Minibinder design against a bacterial DUF4326 domain-containing protein

The target was a bacterial DUF4326 domain-containing protein.

Target sequence: MTAPRRVQRTRKAGQPGIPDGARYVGRPTRWGNPFRISHDRRGPVVHCPDGSELFGFADDANARDWAVAEFRVWIREPEQADLLAAARRALAGRDLACWCAVPAEGEPDHCHAAVLLQISNSPAEASS

Starting binder: SDEEMIASDIANGISKFVARHIVFWLAEARKKGPVTLKAIQKRFPYYDAELNKDGSATFRPKPQ

Modelled complex:
């Protein structure tokens, strides 16, 4: 009965690579960050849910931090009320897995799964 | 304010995600000094932009 954690999905032959008891929250599941990042001659490109594209980021970390920050705002908007409620029901109390490396103790987690972990396990913060 | 600029850009037909990113980019750019219209146009080539007297900017989509 420990507090739920962010865990890493790994590449393993013949296995999904998801730690036991964890819920995978990456794409293409409904819990995935819809602000998808790709790369072309412009560098990192963030693809937004309405079809718009953003580029000109300083580096991959800059683009990822923006995509996660935008996800934090987006998931709380009224249009996502059903998704947010579903996330709270399905993800509360579960370790959440993503491909992203887990940060060292005390370091910030730059993964959208950290947003989901917070939102799903902290109903008081959801006064909105 | 940032919220007012975002609302104005959305009213001009700009994606809310783009409008929020413009605010983010302007804040970072201003740490290095005053932002010129030329720098804005280079960064956001798909938009018409105007610098306002209060240091904010107004964006409108270009015709395709």
């Amino acid at each position: 009965m420990t507090a739920p954690r962010r865990v890493q999905r790994t590449r393993k032959a013949g296995q999904p690579g998801i730690p036991d008891g964890a819920r995978y929250v990456g794409r293409p599941t409904r819990w995935g960050n819809p602000f998808r990042i790709s790369h072309d001659r412009r560098g990192p490109v963030v693809h937004c849910p309405d079809g718009s594209e953003l580029f000109g980021f300083a580096d991959d970390a800059n683009a990822r931090d923006w995509a996660v920050a935008e996800f934090r705002v987006w998931i709380r908007e009224p249009e996502q009320a059903d998704l947010l409620a579903a996330a709270r029901r399905a993800l509360a109390g579960r370790d959440l897995a993503c491909w992203c490396a887990v940060p060292a103790e005390g370091e910030p987690d730059h993964c959208h799964a950290a947003v989901l972990l917070q939102i799903s396990n902290s109903p008081a913060e959801a006064s909105s | 304010s940032d919220e007012e600029m975002i609302a104005s850009d959305i009213a001009n037909g700009i994606s809310k995600f783009v409008a929020r990113h413009i605010v983010f980019w302007l804040a970072e750019a201003r740490k290095k000094g005053p932002v010129t219209l030329k720098a804005i146009q280079k960064r956001f080539p798909y938009y018409d932009a105007e610098l306002n007297k209060d240091g904010s900017a107004t964006f409108r989509p270009k015709p395709q």

All structures and outcomes here were computed predictions, not measurements.

The first round made Val23→Ala + Arg43→Lys in the binder. Val23 had no steady target contact, while Arg43 hydrogen-bonded to the backbone of target Phe55 and lay against Gly56. Predicted affinity went up, and the variant became the parent, the design carried forward. Lys43 bonded to the Gly56 backbone instead, and Ala23 stayed off the interface. Binder Phe17 and Arg20 stopped packing against target Glu70, and Arg20 lost its salt bridge to Glu77. These contacts did not explain the gain, and neither change could be credited alone.

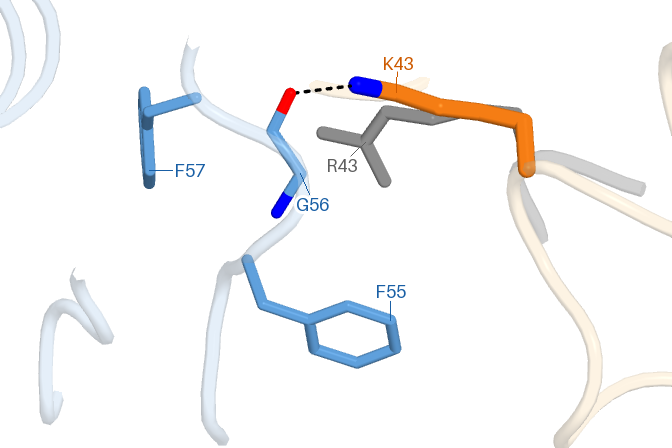
Arg43→Lys near target Phe55, Gly56 and Phe57, with the old side chain gray, the new one orange and target residues blue. These views use one predicted model apiece and draw its polar contacts as dashes; the text counts only contacts that most of the models share.

Next came Phe17→Tyr in the binder's second helix, where the ring rested against target Phe35, Cys48, Pro49, Asp50 and Trp74. Relative to the parent, this seemed to favor complex formation in the model, and it was kept. Tyr17 held those contacts except Trp74. Its hydroxyl may have suited a partly polar patch, although no new hydrogen bond appeared.

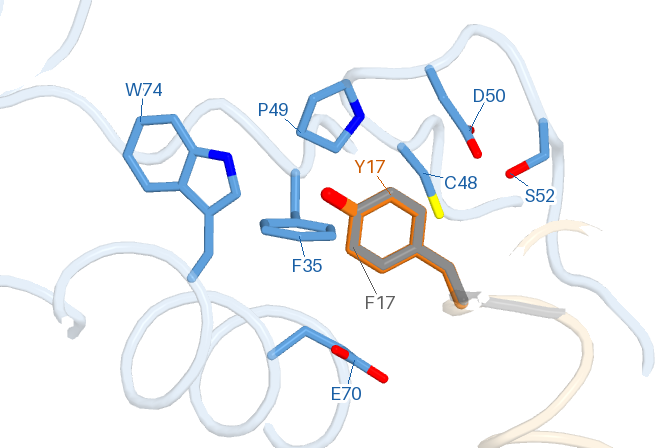
Phe17→Tyr with target Phe35, Cys48, Pro49, Asp50, Ser52, Glu70 and Trp74.

Arg20→Ala + His21→Leu replaced a salt bridge to target Glu70 and a ring nestled against target Leu54, Phe57 and Trp66. Predicted binding fell sharply, and the parent stayed. The variant could not be placed reliably on the target. Losing the charge pair, the flat ring or both could have been responsible.

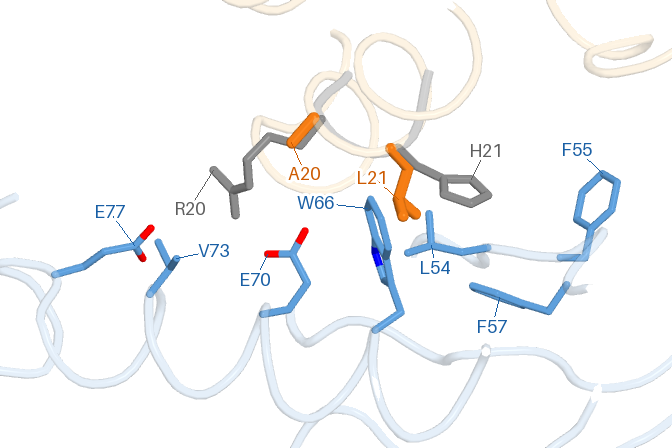
Arg20→Ala + His21→Leu overlaid on the parent's pose, near target Leu54, Phe57, Trp66 and Glu70.

Lys16→Arg + Val18→Ile + Lys43→Pro altered a salt bridge to target Glu77, a contact with target Leu54 and the bond to the target Gly56 backbone. This left a much weaker predicted binder, which was dropped. No dependable binding mode emerged. Proline cannot donate a hydrogen bond and may have distorted the third helix, but the other changes could also have contributed.

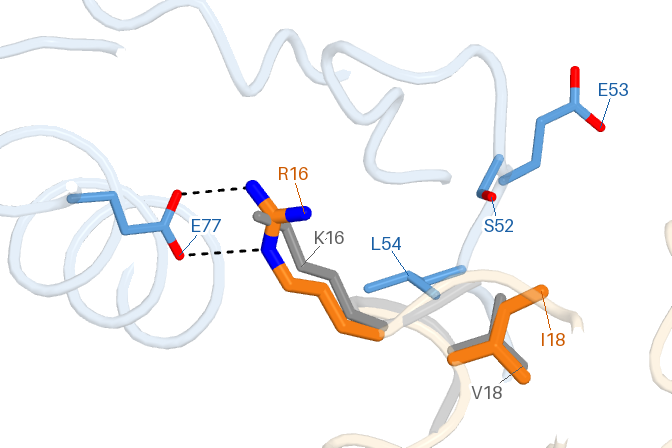
Lys16→Arg and Val18→Ile near target Ser52, Glu53, Leu54 and Glu77.

Gln41→Arg involved a third-helix residue with no lasting target contact. Against the target, this form was predicted to perform about on a par with the parent, which was retained. Arg41 also found no partner, probably leaving its charge with little influence.

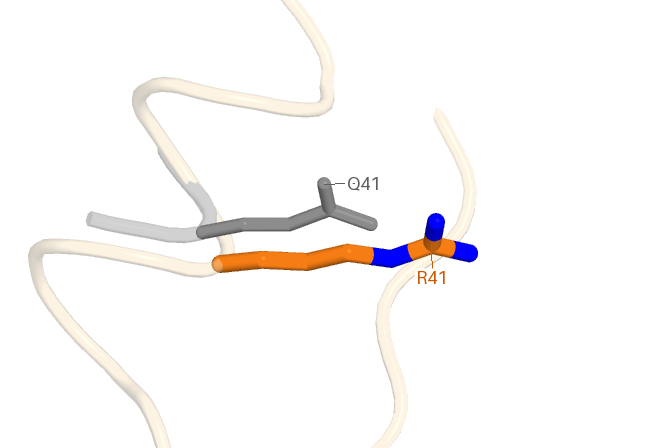
Gln41→Arg, with no target residue close enough to draw.

Pro45→Leu changed a binder loop residue that leaned on target Phe55. Afterward, predicted affinity was lower, and the change was discarded. Leu45 made no steady contact with the target. Proline's rigid ring may have shaped the loop in a way that leucine could not.

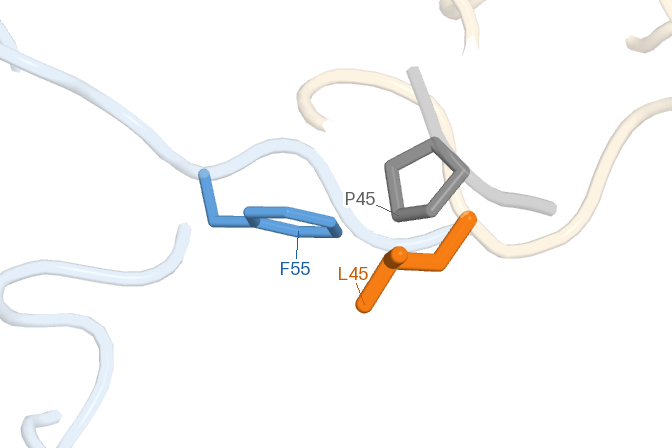
Pro45→Leu beside target Phe55.

Tyr17→Lys exchanged the ring lying across target Phe35, Cys48, Pro49 and Asp50 for a flexible, charged chain. Predicted affinity dropped steeply, so Tyr17 remained. The model found no convincing placement. Even with acidic Asp50 nearby, a positive charge apparently could not substitute for a broad aromatic surface.

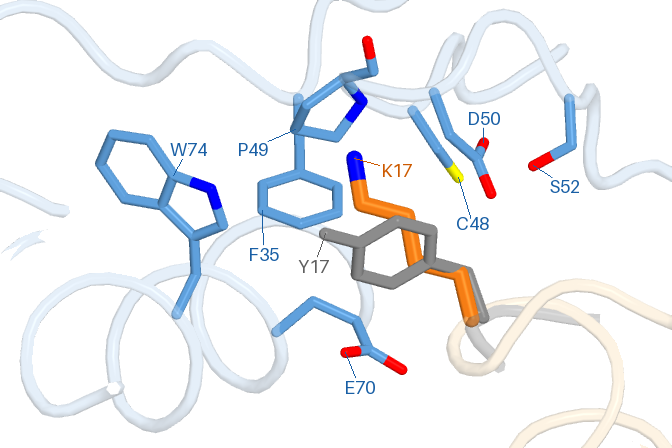
Tyr17→Lys overlaid on the parent's pose, near target Phe35, Cys48, Pro49 and Asp50.

His21→Gly removed the side chain touching target Leu54, Phe57 and Trp66. Compared with the parent, it seemed to strongly disfavor the modelled complex and was set aside. Gly21 only grazed Trp66. Binder Tyr17 picked up target Glu70 and Trp74, and binder Arg20 regained Glu77, but these did not compensate. Glycine probably left a gap and may also have loosened the helix.

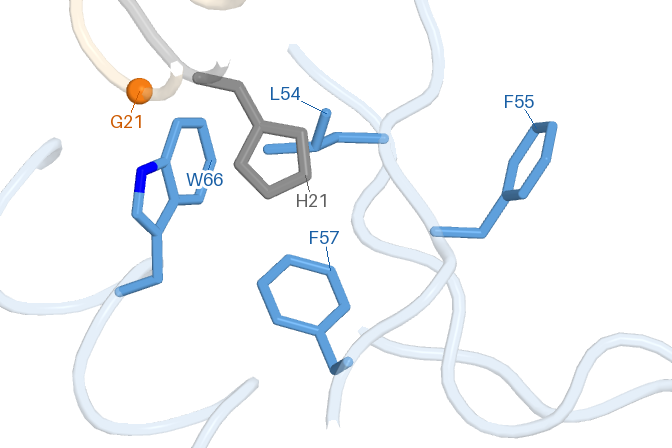
His21→Gly with target Leu54, Phe55, Phe57 and Trp66.

Lys16→Val + Val18→Ala changed the residue paired with target Glu77 and the one resting on target Leu54. Predicted binding went far down, and the parent stood. The docking arrangement became uncertain. Valine cannot form a salt bridge and alanine offers less hydrophobic surface, though their effects were not separated.

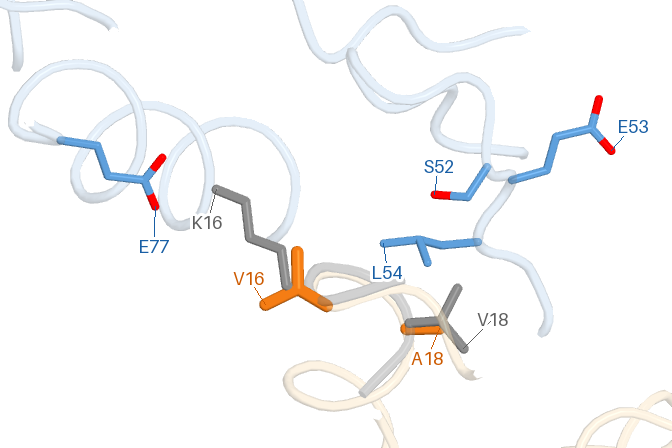
Lys16→Val and Val18→Ala near target Ser52, Glu53, Leu54 and Glu77.

The next round made Asp2→Glu + Lys43→Arg + Ser56→Thr in the binder. Of these residues, only Lys43 steadily touched the target, at the Gly56 backbone. The combination left a stronger predicted binder and became the parent. Arg43 again bonded to the target Phe55 backbone, while Glu2 and Thr56 stayed off the interface. Threonine may have suited its strand better, but no change was isolated. Since the opposite swap at position 43 had also accompanied a gain, neither arginine nor lysine was shown to be superior.

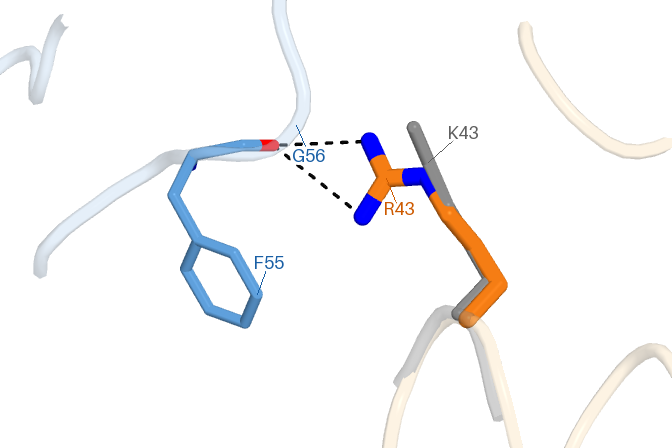
Lys43→Arg near target Phe55 and Gly56.

His21→Lys returned to the ring set against target Leu54, Phe57 and Trp66. This form was predicted to perform worse than the parent and was not kept. Lys21 reached Phe57 and Trp66 but missed Leu54. Its hydrocarbon stretch probably replaced part of the ring's packing, consistent with a milder penalty than glycine's.

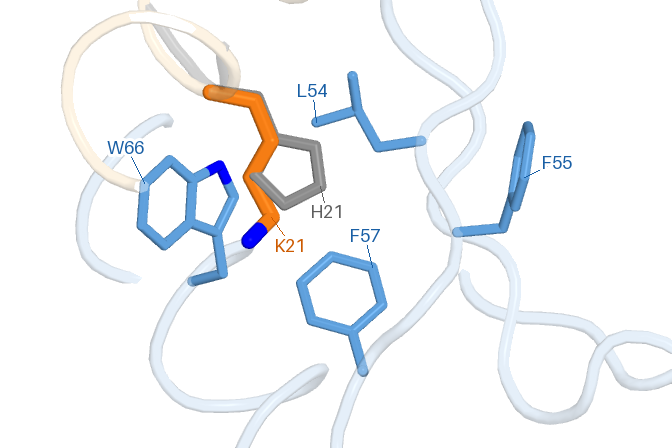
His21→Lys with target Leu54, Phe55, Phe57 and Trp66.

Gln41→Arg + Tyr46→Asp combined a position away from the interface with a loop ring lying on target Phe55. After these changes, predicted affinity was about the same, and the parent was retained. Arg41 remained unpartnered and Asp46 merely brushed Phe55. As Gln41→Arg alone had made little difference, the tyrosine's packing looked dispensable.

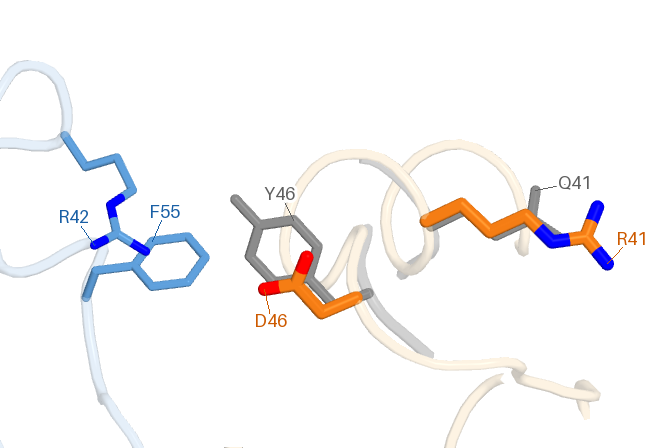
Gln41→Arg + Tyr46→Asp, with target Arg42 and Phe55.

Arg30→Asn + Tyr46→Asp paired the same replacement beside target Phe55 with a change at a second-helix residue lacking steady target contact. Predicted affinity stayed roughly flat, and neither change was adopted. Asn30 gained no partner, Asp46 hardly reached Phe55, and binder Pro45 lost its hold on that ring too. This suggested that the earlier cost of Pro45→Leu involved more than lost packing.

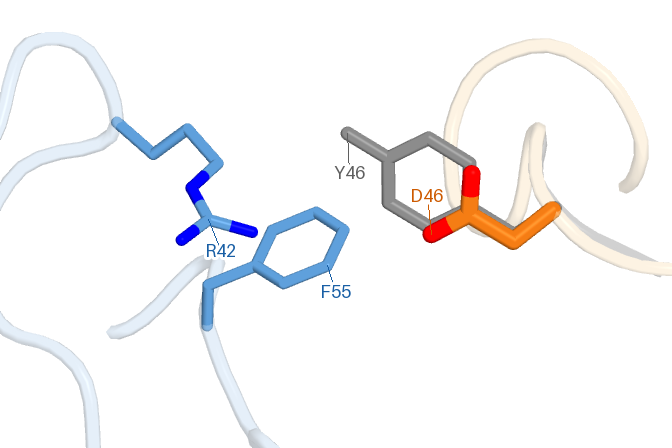
Tyr46→Asp near target Arg42 and Phe55.

Tyr17→Phe + Arg43→Ser altered the ring on target Phe35, Cys48, Pro49 and Asp50 and the hydrogen-bond donor to the target Phe55 backbone. Relative to the parent, the pair seemed to strongly disfavor binding in the model and was dropped. Phe17 kept the same neighbors, but Ser43 scarcely met Phe55. Serine was probably too short to make the bond, and reversing the earlier gain at position 17 likely added to the cost.

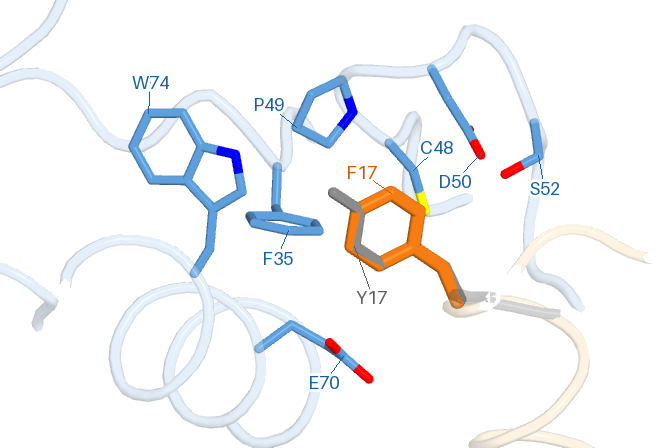
Tyr17→Phe with target Phe35, Cys48, Pro49, Asp50, Ser52, Glu70 and Trp74.

Arg43→Ala changed only the residue bonded to the target Phe55 backbone. Predicted binding went down, and Arg43 stayed. Ala43 made just a glancing contact with Phe55, supporting the idea that this position needed a long hydrogen-bond donor.

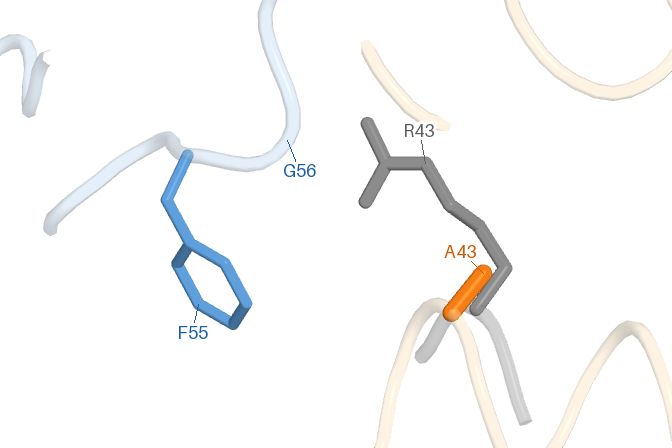
Arg43→Ala near target Phe55 and Gly56.

Phe24→Met replaced a second-helix ring packed against target Trp66. It left a far weaker predicted binder and was not carried forward. Met24 still touched Trp66, so the contacts alone did not explain the loss. A rigid aromatic ring may have fitted the tryptophan better than a flexible chain.

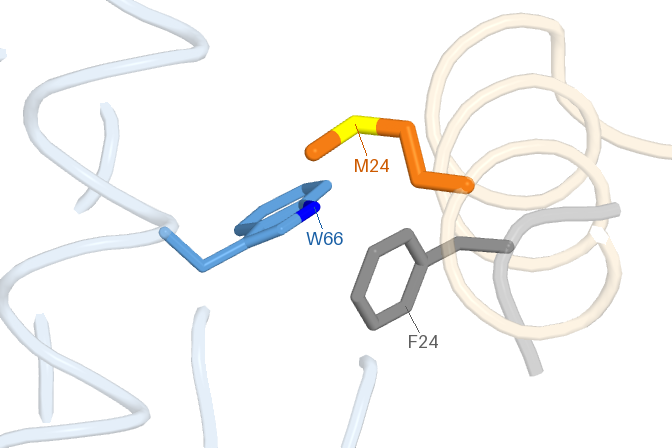
Phe24→Met beside target Trp66.

The best design overall came from the Asp2→Glu + Lys43→Arg + Ser56→Thr round. It differed from the start by Asp2→Glu + Phe17→Tyr + Val23→Ala + Ser56→Thr and was predicted to bind far better, with a confidently modelled interface.

Final binder: SEEEMIASDIANGISKYVARHIAFWLAEARKKGPVTLKAIQKRFPYYDAELNKDGTATFRPKPQ

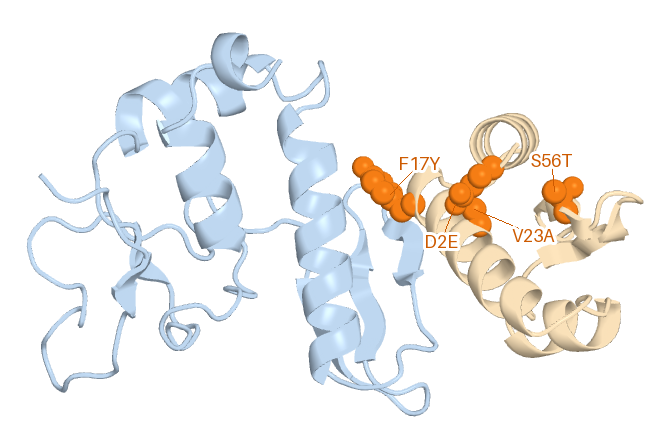
The final complex, with the target pale blue, the binder pale orange and side chains that differ from the start as orange spheres.

The predictions favored rings along the binder's second helix: tyrosine at 17 against target Phe35, Cys48, Pro49 and Asp50, histidine at 21 against target Leu54, Phe57 and Trp66, and phenylalanine at 24 against Trp66. Around them, binder Lys16 and Arg20 paired with target Glu77 and Glu70, and binder Val18 covered Leu54, though these three were changed only in combinations. Binder Ser15, which hydrogen-bonded to target Asp50 and Ser52, was never varied.

Near target Phe55, the predictions favored a long donor, arginine or lysine, at binder position 43 and proline at 45, while positions 30, 41 and 46 tolerated the replacements tried. They argued against shortening residue 43, removing the proline, or trading the second helix's rings for tiny or flexible side chains, even ones that still reached the target.